Target, cytochrome b-c1 complex subunit 7 from Neurospora crassa: SAPSLVQAVAKRGWLNKMLKPVSNWYINAAGYRQMGLRADDLISEENETVLAALQRLSPKESYDRIYRIRRATQLSLTHKLLPKNEWTTQEEDVPYLRPLIDQIEAEAAEKDALDTLAVVKN

Starting design, a 68-residue minibinder: DDDDEEFIKAVIKFLRAAKIQFNLEDDEEVNEMLSSVIDYAENNPDPDLDEFYDLVDEFFDLVLEKPQ

Modelled complex:
Amino acid sequence: SAPSLVQAVAKRGWLNKMLKPVSNWYINAAGYRQMGLRADDLISEENETVLAALQRLSPKESYDRIYRIRRATQLSLTHKLLPKNEWTTQEEDVPYLRPLIDQIEAEAAEKDALDTLAVVKN
Amino acid sequence: DDDDEEFIKAVIKFLRAAKIQFNLEDDEEVNEMLSSVIDYAENNPDPDLDEFYDLVDEFFDLVLEKPQ
Repeated sequence: SAPSLVQAVAKRGWLNKMLKPVSNWYINAAGYRQMGLRADDLISEENETVLAALQRLSPKESYDRIYRIRRATQLSLTHKLLPKNEWTTQEEDVPYLRPLIDQIEAEAAEKDALDTLAVVKN
Repeated sequence: DDDDEEFIKAVIKFLRAAKIQFNLEDDEEVNEMLSSVIDYAENNPDPDLDEFYDLVDEFFDLVLEKPQ
């Protein structure tokens, strides 16, 4: 399904390279939670759709995302993890970006379908 | 050494994305700060990662101070 494709891209993404100075095993599986990250924080920002989704975040979501990634990068540089009581819980690991990506992709598909109909009616 | 280069490139990519995320593509001060971070990386073939990340933190302090 669409979530598993996004997760596969996120695991190969450039953000994993930013967290490399820690240990590669921390980034695999659920290790991202030990650094205070959410799964959607790992989605690669390399394409226009993801960048557009980022622009749709509320101010609070935008600040919180940047805070989490800044914190994780600092932990990586100092070769540390968060205390266990600060690890991302399953309840906190909300898919906040994936729904926006799906929405943008759906809007683009609808626009393409409408443009195709307009061409045919000519 | 190669790992450090990949780290620096990934961080710069993240800074460019953050600029877009906060709608600051036309902000002169943010663009100048980003250029300074990039210039540091390009002019130091063996940069100190702690020093590099201090510049990155300055960039984010600037971005997060901007009105949204």

The site is mostly helical, and the binder meets it with helices 1 and 3. On helix 1, binder Phe7, Phe14 and Phe22 cover a largely nonpolar strip that includes target Leu77, Ile69, Ile66 and Tyr63. Near the end of that helix, binder Ile20, Gln21 and Asn23 form a hydrogen-bonded cluster with target Gln55, Ser62 and Arg65. Helix 3 gathers binder Asp57, Phe60 and Asp61 around target Arg70. All structures here are computed, and outcomes reflect predicted interface scores, not measured affinities.

Round 1 makes the replacement Phe60Asp, and the result scores far below the starting design. In binder helix 3, the phenylalanine rests against target Ile66 and Arg70; with aspartate, the binder cannot be placed reliably. A likely reason is that the replacement removes nonpolar surface and adds another negative charge beside binder Asp57 and Asp61. The starting sequence remains the working design.

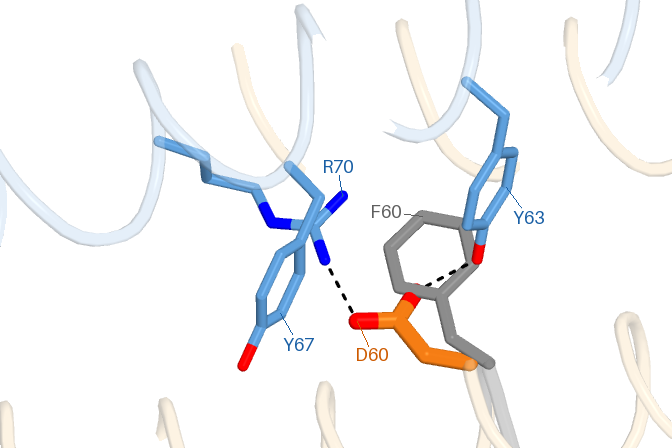
Phe60Asp, with the old binder laid onto the new pose, the old side chain in gray, the new one in orange, and target Tyr63, Tyr67 and Arg70 in blue. Throughout, dashed lines are the polar contacts of just the one model drawn; the description keeps to bonds found in a majority of the models.

Round 2, Ala10Gly, leaves predicted binding about the same. The alanine in binder helix 1 lies against target Trp14 and Met18, whereas glycine only grazes Trp14. Binder Val11 and Phe14 also lose target Met18, while binder Asp3 and Glu6 reach target Lys17. These shifts may offset one another, and alanine stays.

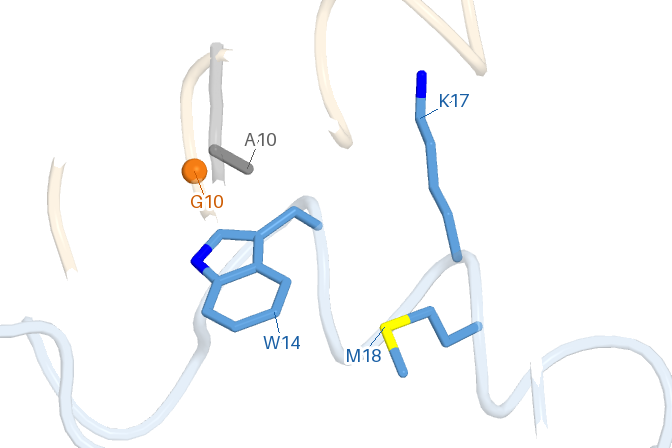
Ala10Gly, shown with target Trp14, Lys17 and Met18.

With Lys66Ile in round 3, the variant scores level with the working design. The lysine, in the binder's C-terminal loop, has only a glancing contact with target Tyr63. Isoleucine hydrogen-bonds to that tyrosine through its backbone, an interaction that needs no particular side chain. The replacement is not kept.

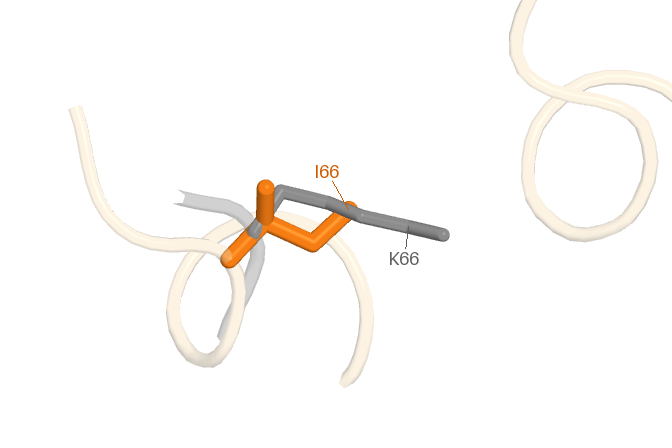
Lys66Ile, with no target residue close enough to be drawn.

Round 4 tries Phe60Leu, which is predicted to bind far better. Leucine keeps the packing against target Arg70 but gives up target Ile66, which binder Leu64 now touches from one helical turn away. A smaller, still nonpolar side chain may let helix 3 settle more comfortably against the target, even though the residue itself reaches less of it. Leu60 enters the working design.

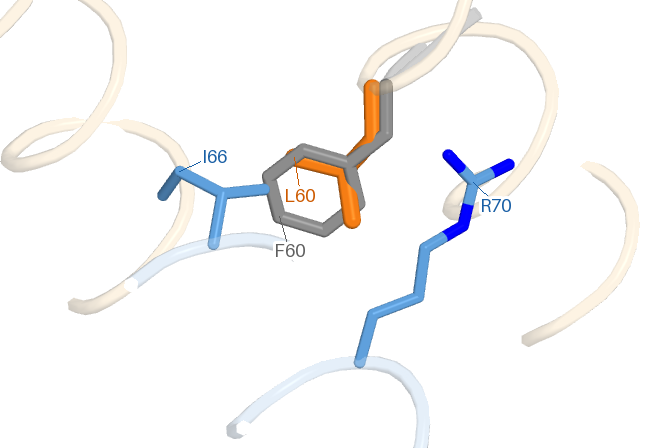
Phe60Leu beside target Ile66 and Arg70.

In round 5, Asp3Tyr scores slightly above the working design. The aspartate in the binder's N-terminal loop, which began in a salt bridge with target Lys20, by now hardly reaches it. Tyrosine finds no lasting partner, and binder Phe14 loses its contact with target Met18. The contacts do not explain the small gain, but Tyr3 is carried forward.

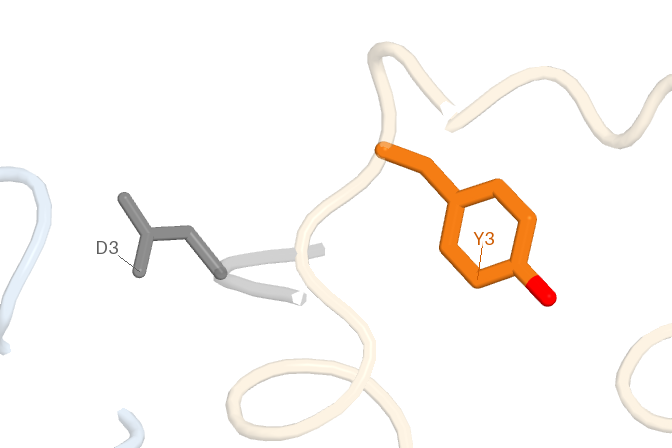
Asp3Tyr, with the old binder laid onto the new pose and no target residue near enough to draw.

Round 6 brings Ala17Ser, and the design is predicted to bind slightly better. The alanine in binder helix 1 touches target Glu45. Serine instead hydrogen-bonds to target Arg65, and binder Phe14 gains packing against the same arginine. The hydroxyl plausibly helps by giving that charged group a partner while adding little bulk. Ser17 joins Leu60 and Tyr3 in the working design.

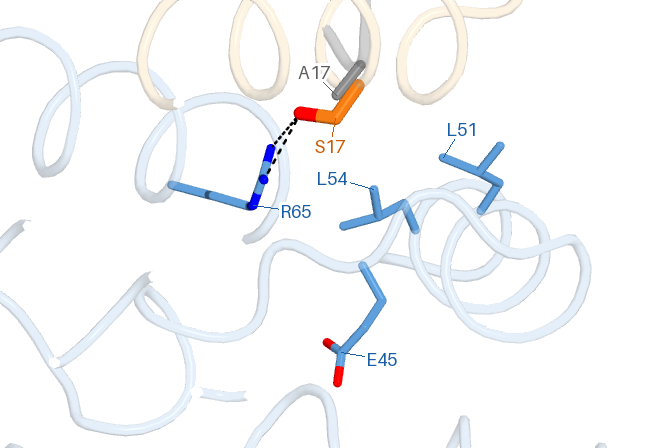
Ala17Ser among target Glu45, Leu51, Leu54 and Arg65.

Leu60Phe, in round 7, scores far below the working design. The restored ring reaches target Ile66 as well as Arg70, but binder Phe14 loses target Arg65 and Ile66, and binder Lys13 loses target Glu46. New contacts from binder Tyr3 to target Trp25 and Tyr26 do not compensate. Together with round 4, this suggests that the bulkier ring disturbs the fit of neighboring side chains. Leucine stays.

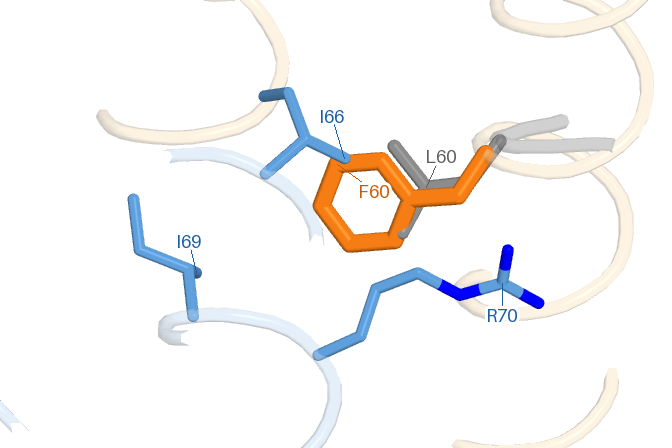
Leu60Phe, shown with target Ile66, Ile69 and Arg70.

Round 8 tests Arg16Lys, which is predicted to bind worse. In the working design, this helix 1 arginine forms a salt bridge with target Glu46; lysine holds no consistent contact. Binder Lys13 also leaves target Glu46, and binder Phe14 and Ser17 leave target Arg65. Since the charge is unchanged, arginine's longer reach and broader hydrogen-bonding group probably matter. Arg16 is retained.

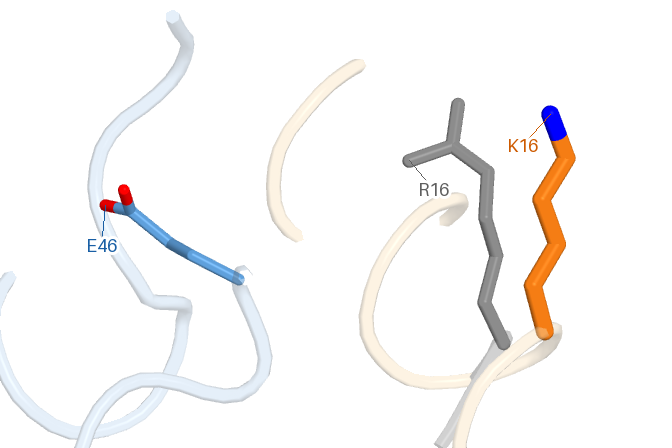
Arg16Lys and target Glu46.

In round 9, Phe7Val scores slightly below the working design. The ring, early in binder helix 1, spans target Ser76 and Leu77, while valine reaches only Leu77. Binder Tyr3 picks up target Ser76 and His79, and binder Val11 meets target Thr73, which may soften the loss of nonpolar surface. The working design keeps Phe7.

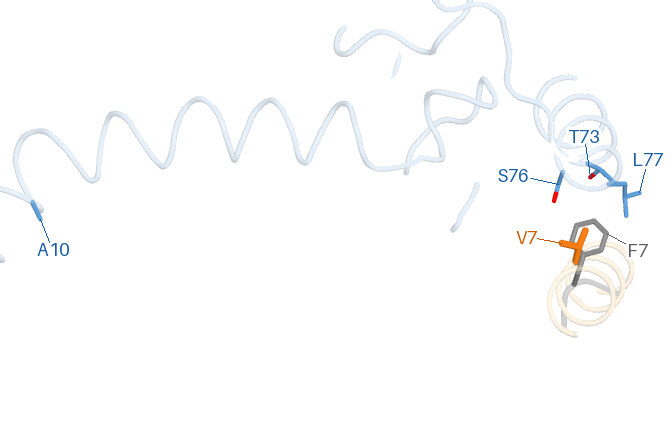
Phe7Val with target Ala10, Thr73, Ser76 and Leu77.

Round 10, Tyr53Phe, makes little difference to predicted binding. Either ring on binder helix 3 lies against target Thr73, Gln74 and Leu77, so the hydroxyl appears dispensable. Elsewhere, binder Leu49 loses target Leu77 and binder Glu6 gains a salt bridge with target Lys17. Tyrosine remains in place.

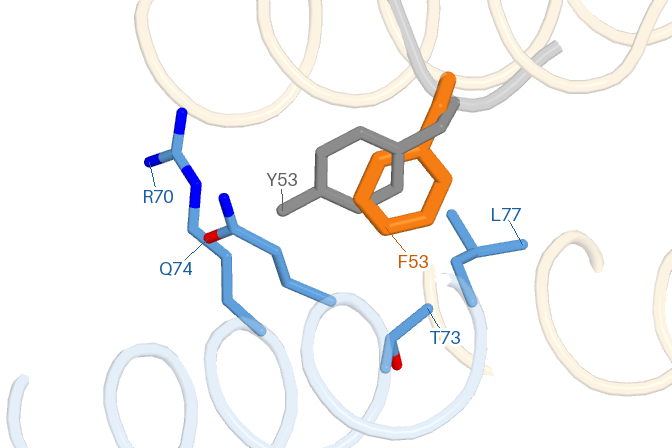
Tyr53Phe alongside target Arg70, Thr73, Gln74 and Leu77.

Round 11 introduces Asn23Tyr, and the variant is predicted to bind far worse. The asparagine, in the loop after binder helix 1, hydrogen-bonds to target Gln55. With tyrosine, no dependable arrangement of the complex emerges. The large ring may be unable to fit where the compact amide makes its bond. The replacement is dropped.

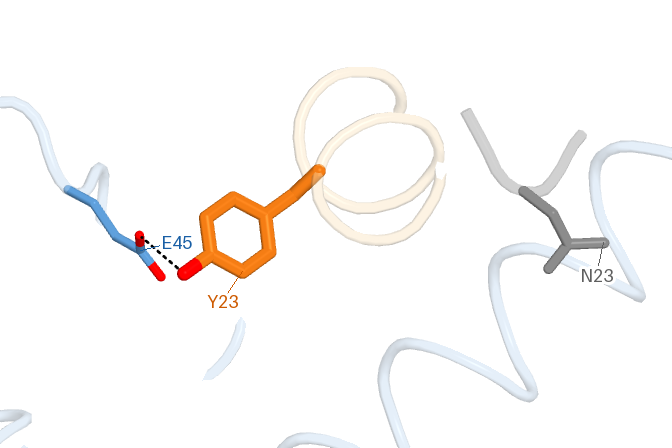
Asn23Tyr with target Glu45, the old binder laid onto the new pose.

Lys13Tyr, in round 12, scores below the working design. The lysine on binder helix 1 leans on target Glu46. Tyrosine keeps that contact, adds target Trp14 and Ser44, and hydrogen-bonds to the backbone of target Glu45. However, binder Ile20 and Asn23 lose their hydrogen bonds to target Gln55, and binder Phe14 loses target Arg65. The local gains seem to cost more valuable interactions along the helix, and Lys13 stays.

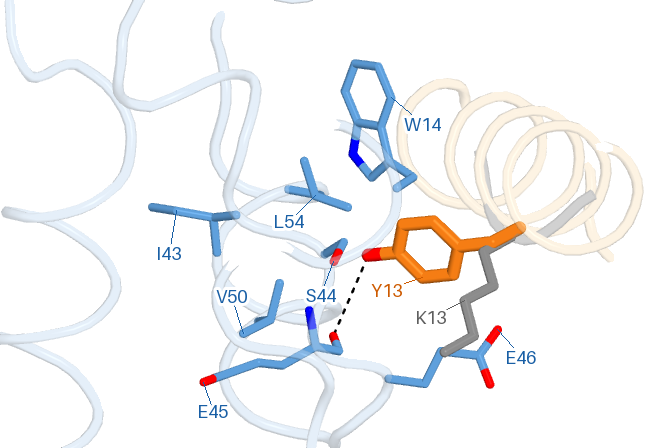
Lys13Tyr among target Trp14, Ile43, Ser44, Glu45, Glu46, Val50 and Leu54.

For round 13 the replacement is Ile20Asp, which scores far below the working design. Near the end of binder helix 1, isoleucine nestles against target Leu51 and Gln55, and its backbone hydrogen-bonds to that glutamine. The aspartate variant's placement is too uncertain to read contacts from. Putting a charge against a leucine, away from water, is probably costly. Ile20 is kept.

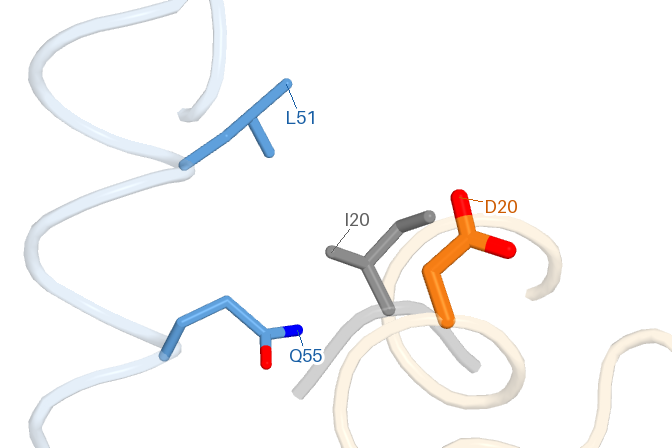
Ile20Asp, shown with target Leu51 and Gln55.

Round 14 tries Leu49Val, with essentially no change in predicted binding. From binder helix 3, both side chains touch target Leu77, suggesting that a shorter nonpolar group is enough here. New hydrogen bonds from binder Asp2 to target His79 and from binder Glu6 to target Asn24 bring no evident benefit. The working design is unchanged.

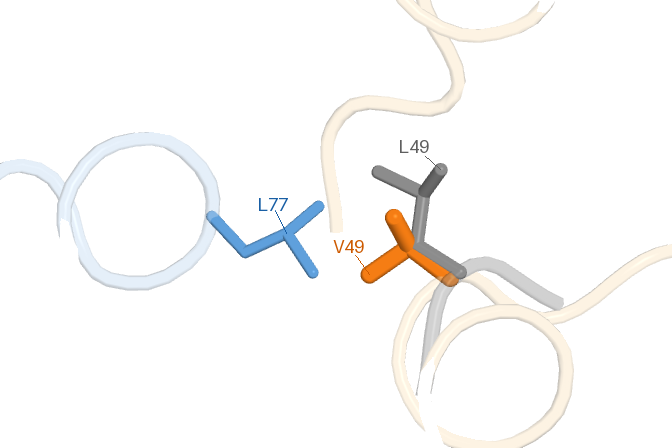
Leu49Val next to target Leu77.

In round 15, Leu64Ile scores about even with the working design. Both isomers, on binder helix 3, cover target Tyr63 and Ile66, so this patch seems to accept either branching pattern. Binder Tyr3 adds a hydrogen bond to target Ser76 without a clear effect. Leu64 remains.

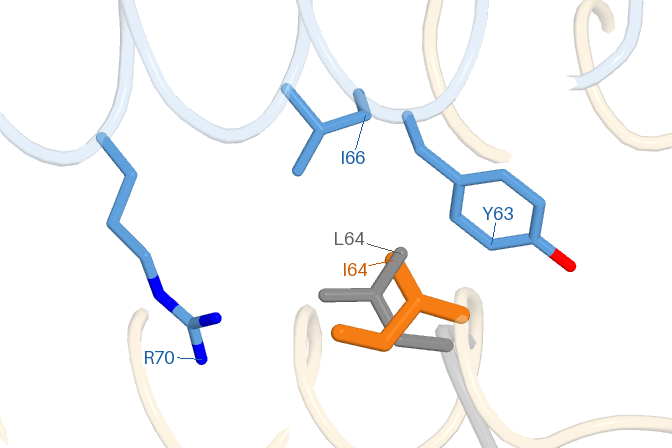
Leu64Ile with target Tyr63, Ile66 and Arg70.

Round 16, Asp57Gln, gives a design predicted to bind far worse. The aspartate on binder helix 3 holds target Arg70 through both a salt bridge and a backbone hydrogen bond. With glutamine, the prediction yields no trustworthy binding mode. The lost charge is the likeliest cause, though the extra length could contribute, and binder Asp61 is apparently not enough alone. Asp57 stays.

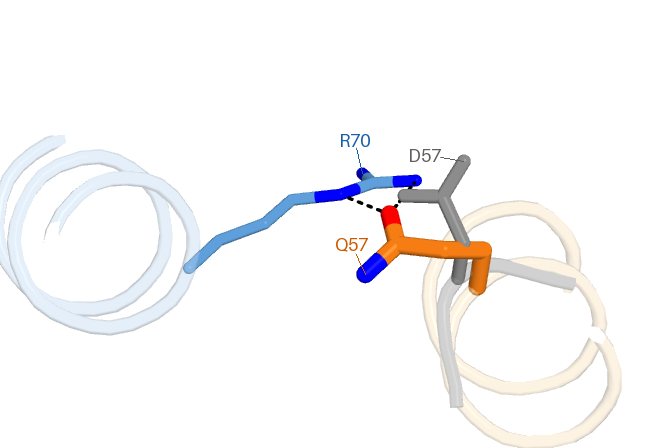
Asp57Gln and target Arg70.

With Gln21Asn in round 17, the design scores far below the working design. The glutamine on binder helix 1 fits against target Leu54 and Ser62 and hydrogen-bonds to target Arg65 and the Ser62 backbone. Asparagine bonds to target Ser62 and the Leu54 backbone but misses Arg65. Binder Phe14 and Ser17 lose that arginine too, and binder Asn23 loses target Gln55. Shortening the side chain by one carbon appears to unsettle the whole polar network, and Gln21 is retained.

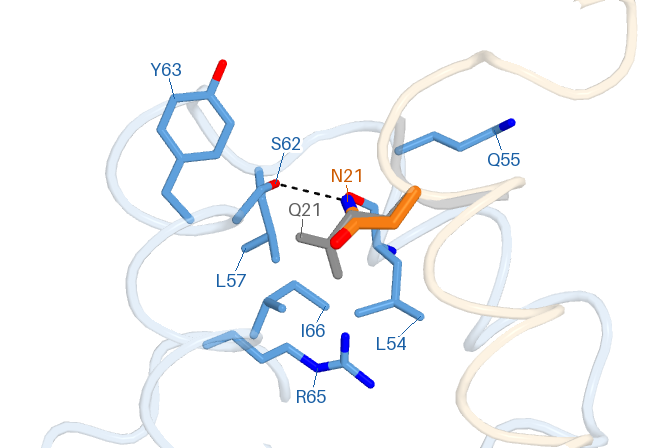
Gln21Asn among target Leu54, Gln55, Leu57, Ser62, Tyr63, Arg65 and Ile66.

The best design overall carries Asp3Tyr + Ala17Ser + Phe60Leu. Its interface is modelled with confidence, and it is predicted to bind far better than the start, with Phe60Leu supplying the largest step.

Final design: DDYDEEFIKAVIKFLRSAKIQFNLEDDEEVNEMLSSVIDYAENNPDPDLDEFYDLVDEFLDLVLEKPQ

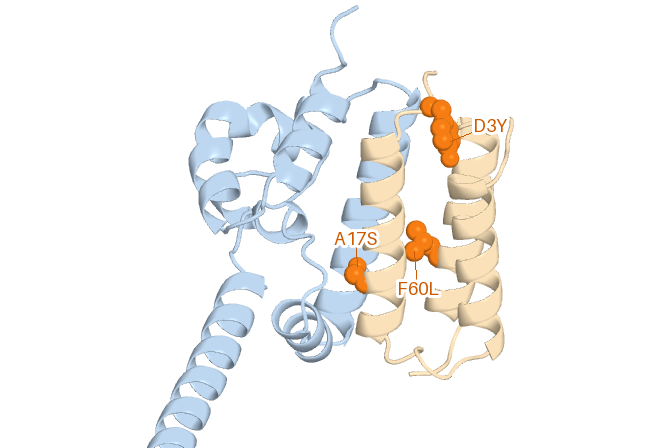
The whole final complex, with the target in pale blue, the binder in pale orange, and the side chains from Asp3Tyr + Ala17Ser + Phe60Leu as orange spheres.

For this target, the predictions favor a binder that joins two polar anchors with closely fitted nonpolar packing. At target Arg70, they favor aspartate at binder position 57 and a medium-sized aliphatic residue at 60, where leucine scores far above phenylalanine and aspartate far below it. Around target Gln55 and Arg65, they favor nonpolar isoleucine at binder position 20, glutamine's full reach at 21, a compact amide at 23 and, slightly, serine's hydroxyl at 17. Facing target Glu46, arginine is preferred to lysine at binder position 16, and lysine to tyrosine at 13.

Along the nonpolar strip, the predictions mildly prefer a ring at binder position 7 and tolerate the conservative replacements tried at 49, 53 and 64. Binder Phe14, Phe22 and Asp61 also sit in the interface, but their requirements are untested. Extra contacts from the binder's ends are a poor guide to predicted binding. The changes to avoid are a negative charge at binder position 20 or 60, an aromatic ring at 13, 23 or 60, a neutral amide at 57, and seemingly mild shortenings at 16 or 21 that give up the modelled hold on target Arg65.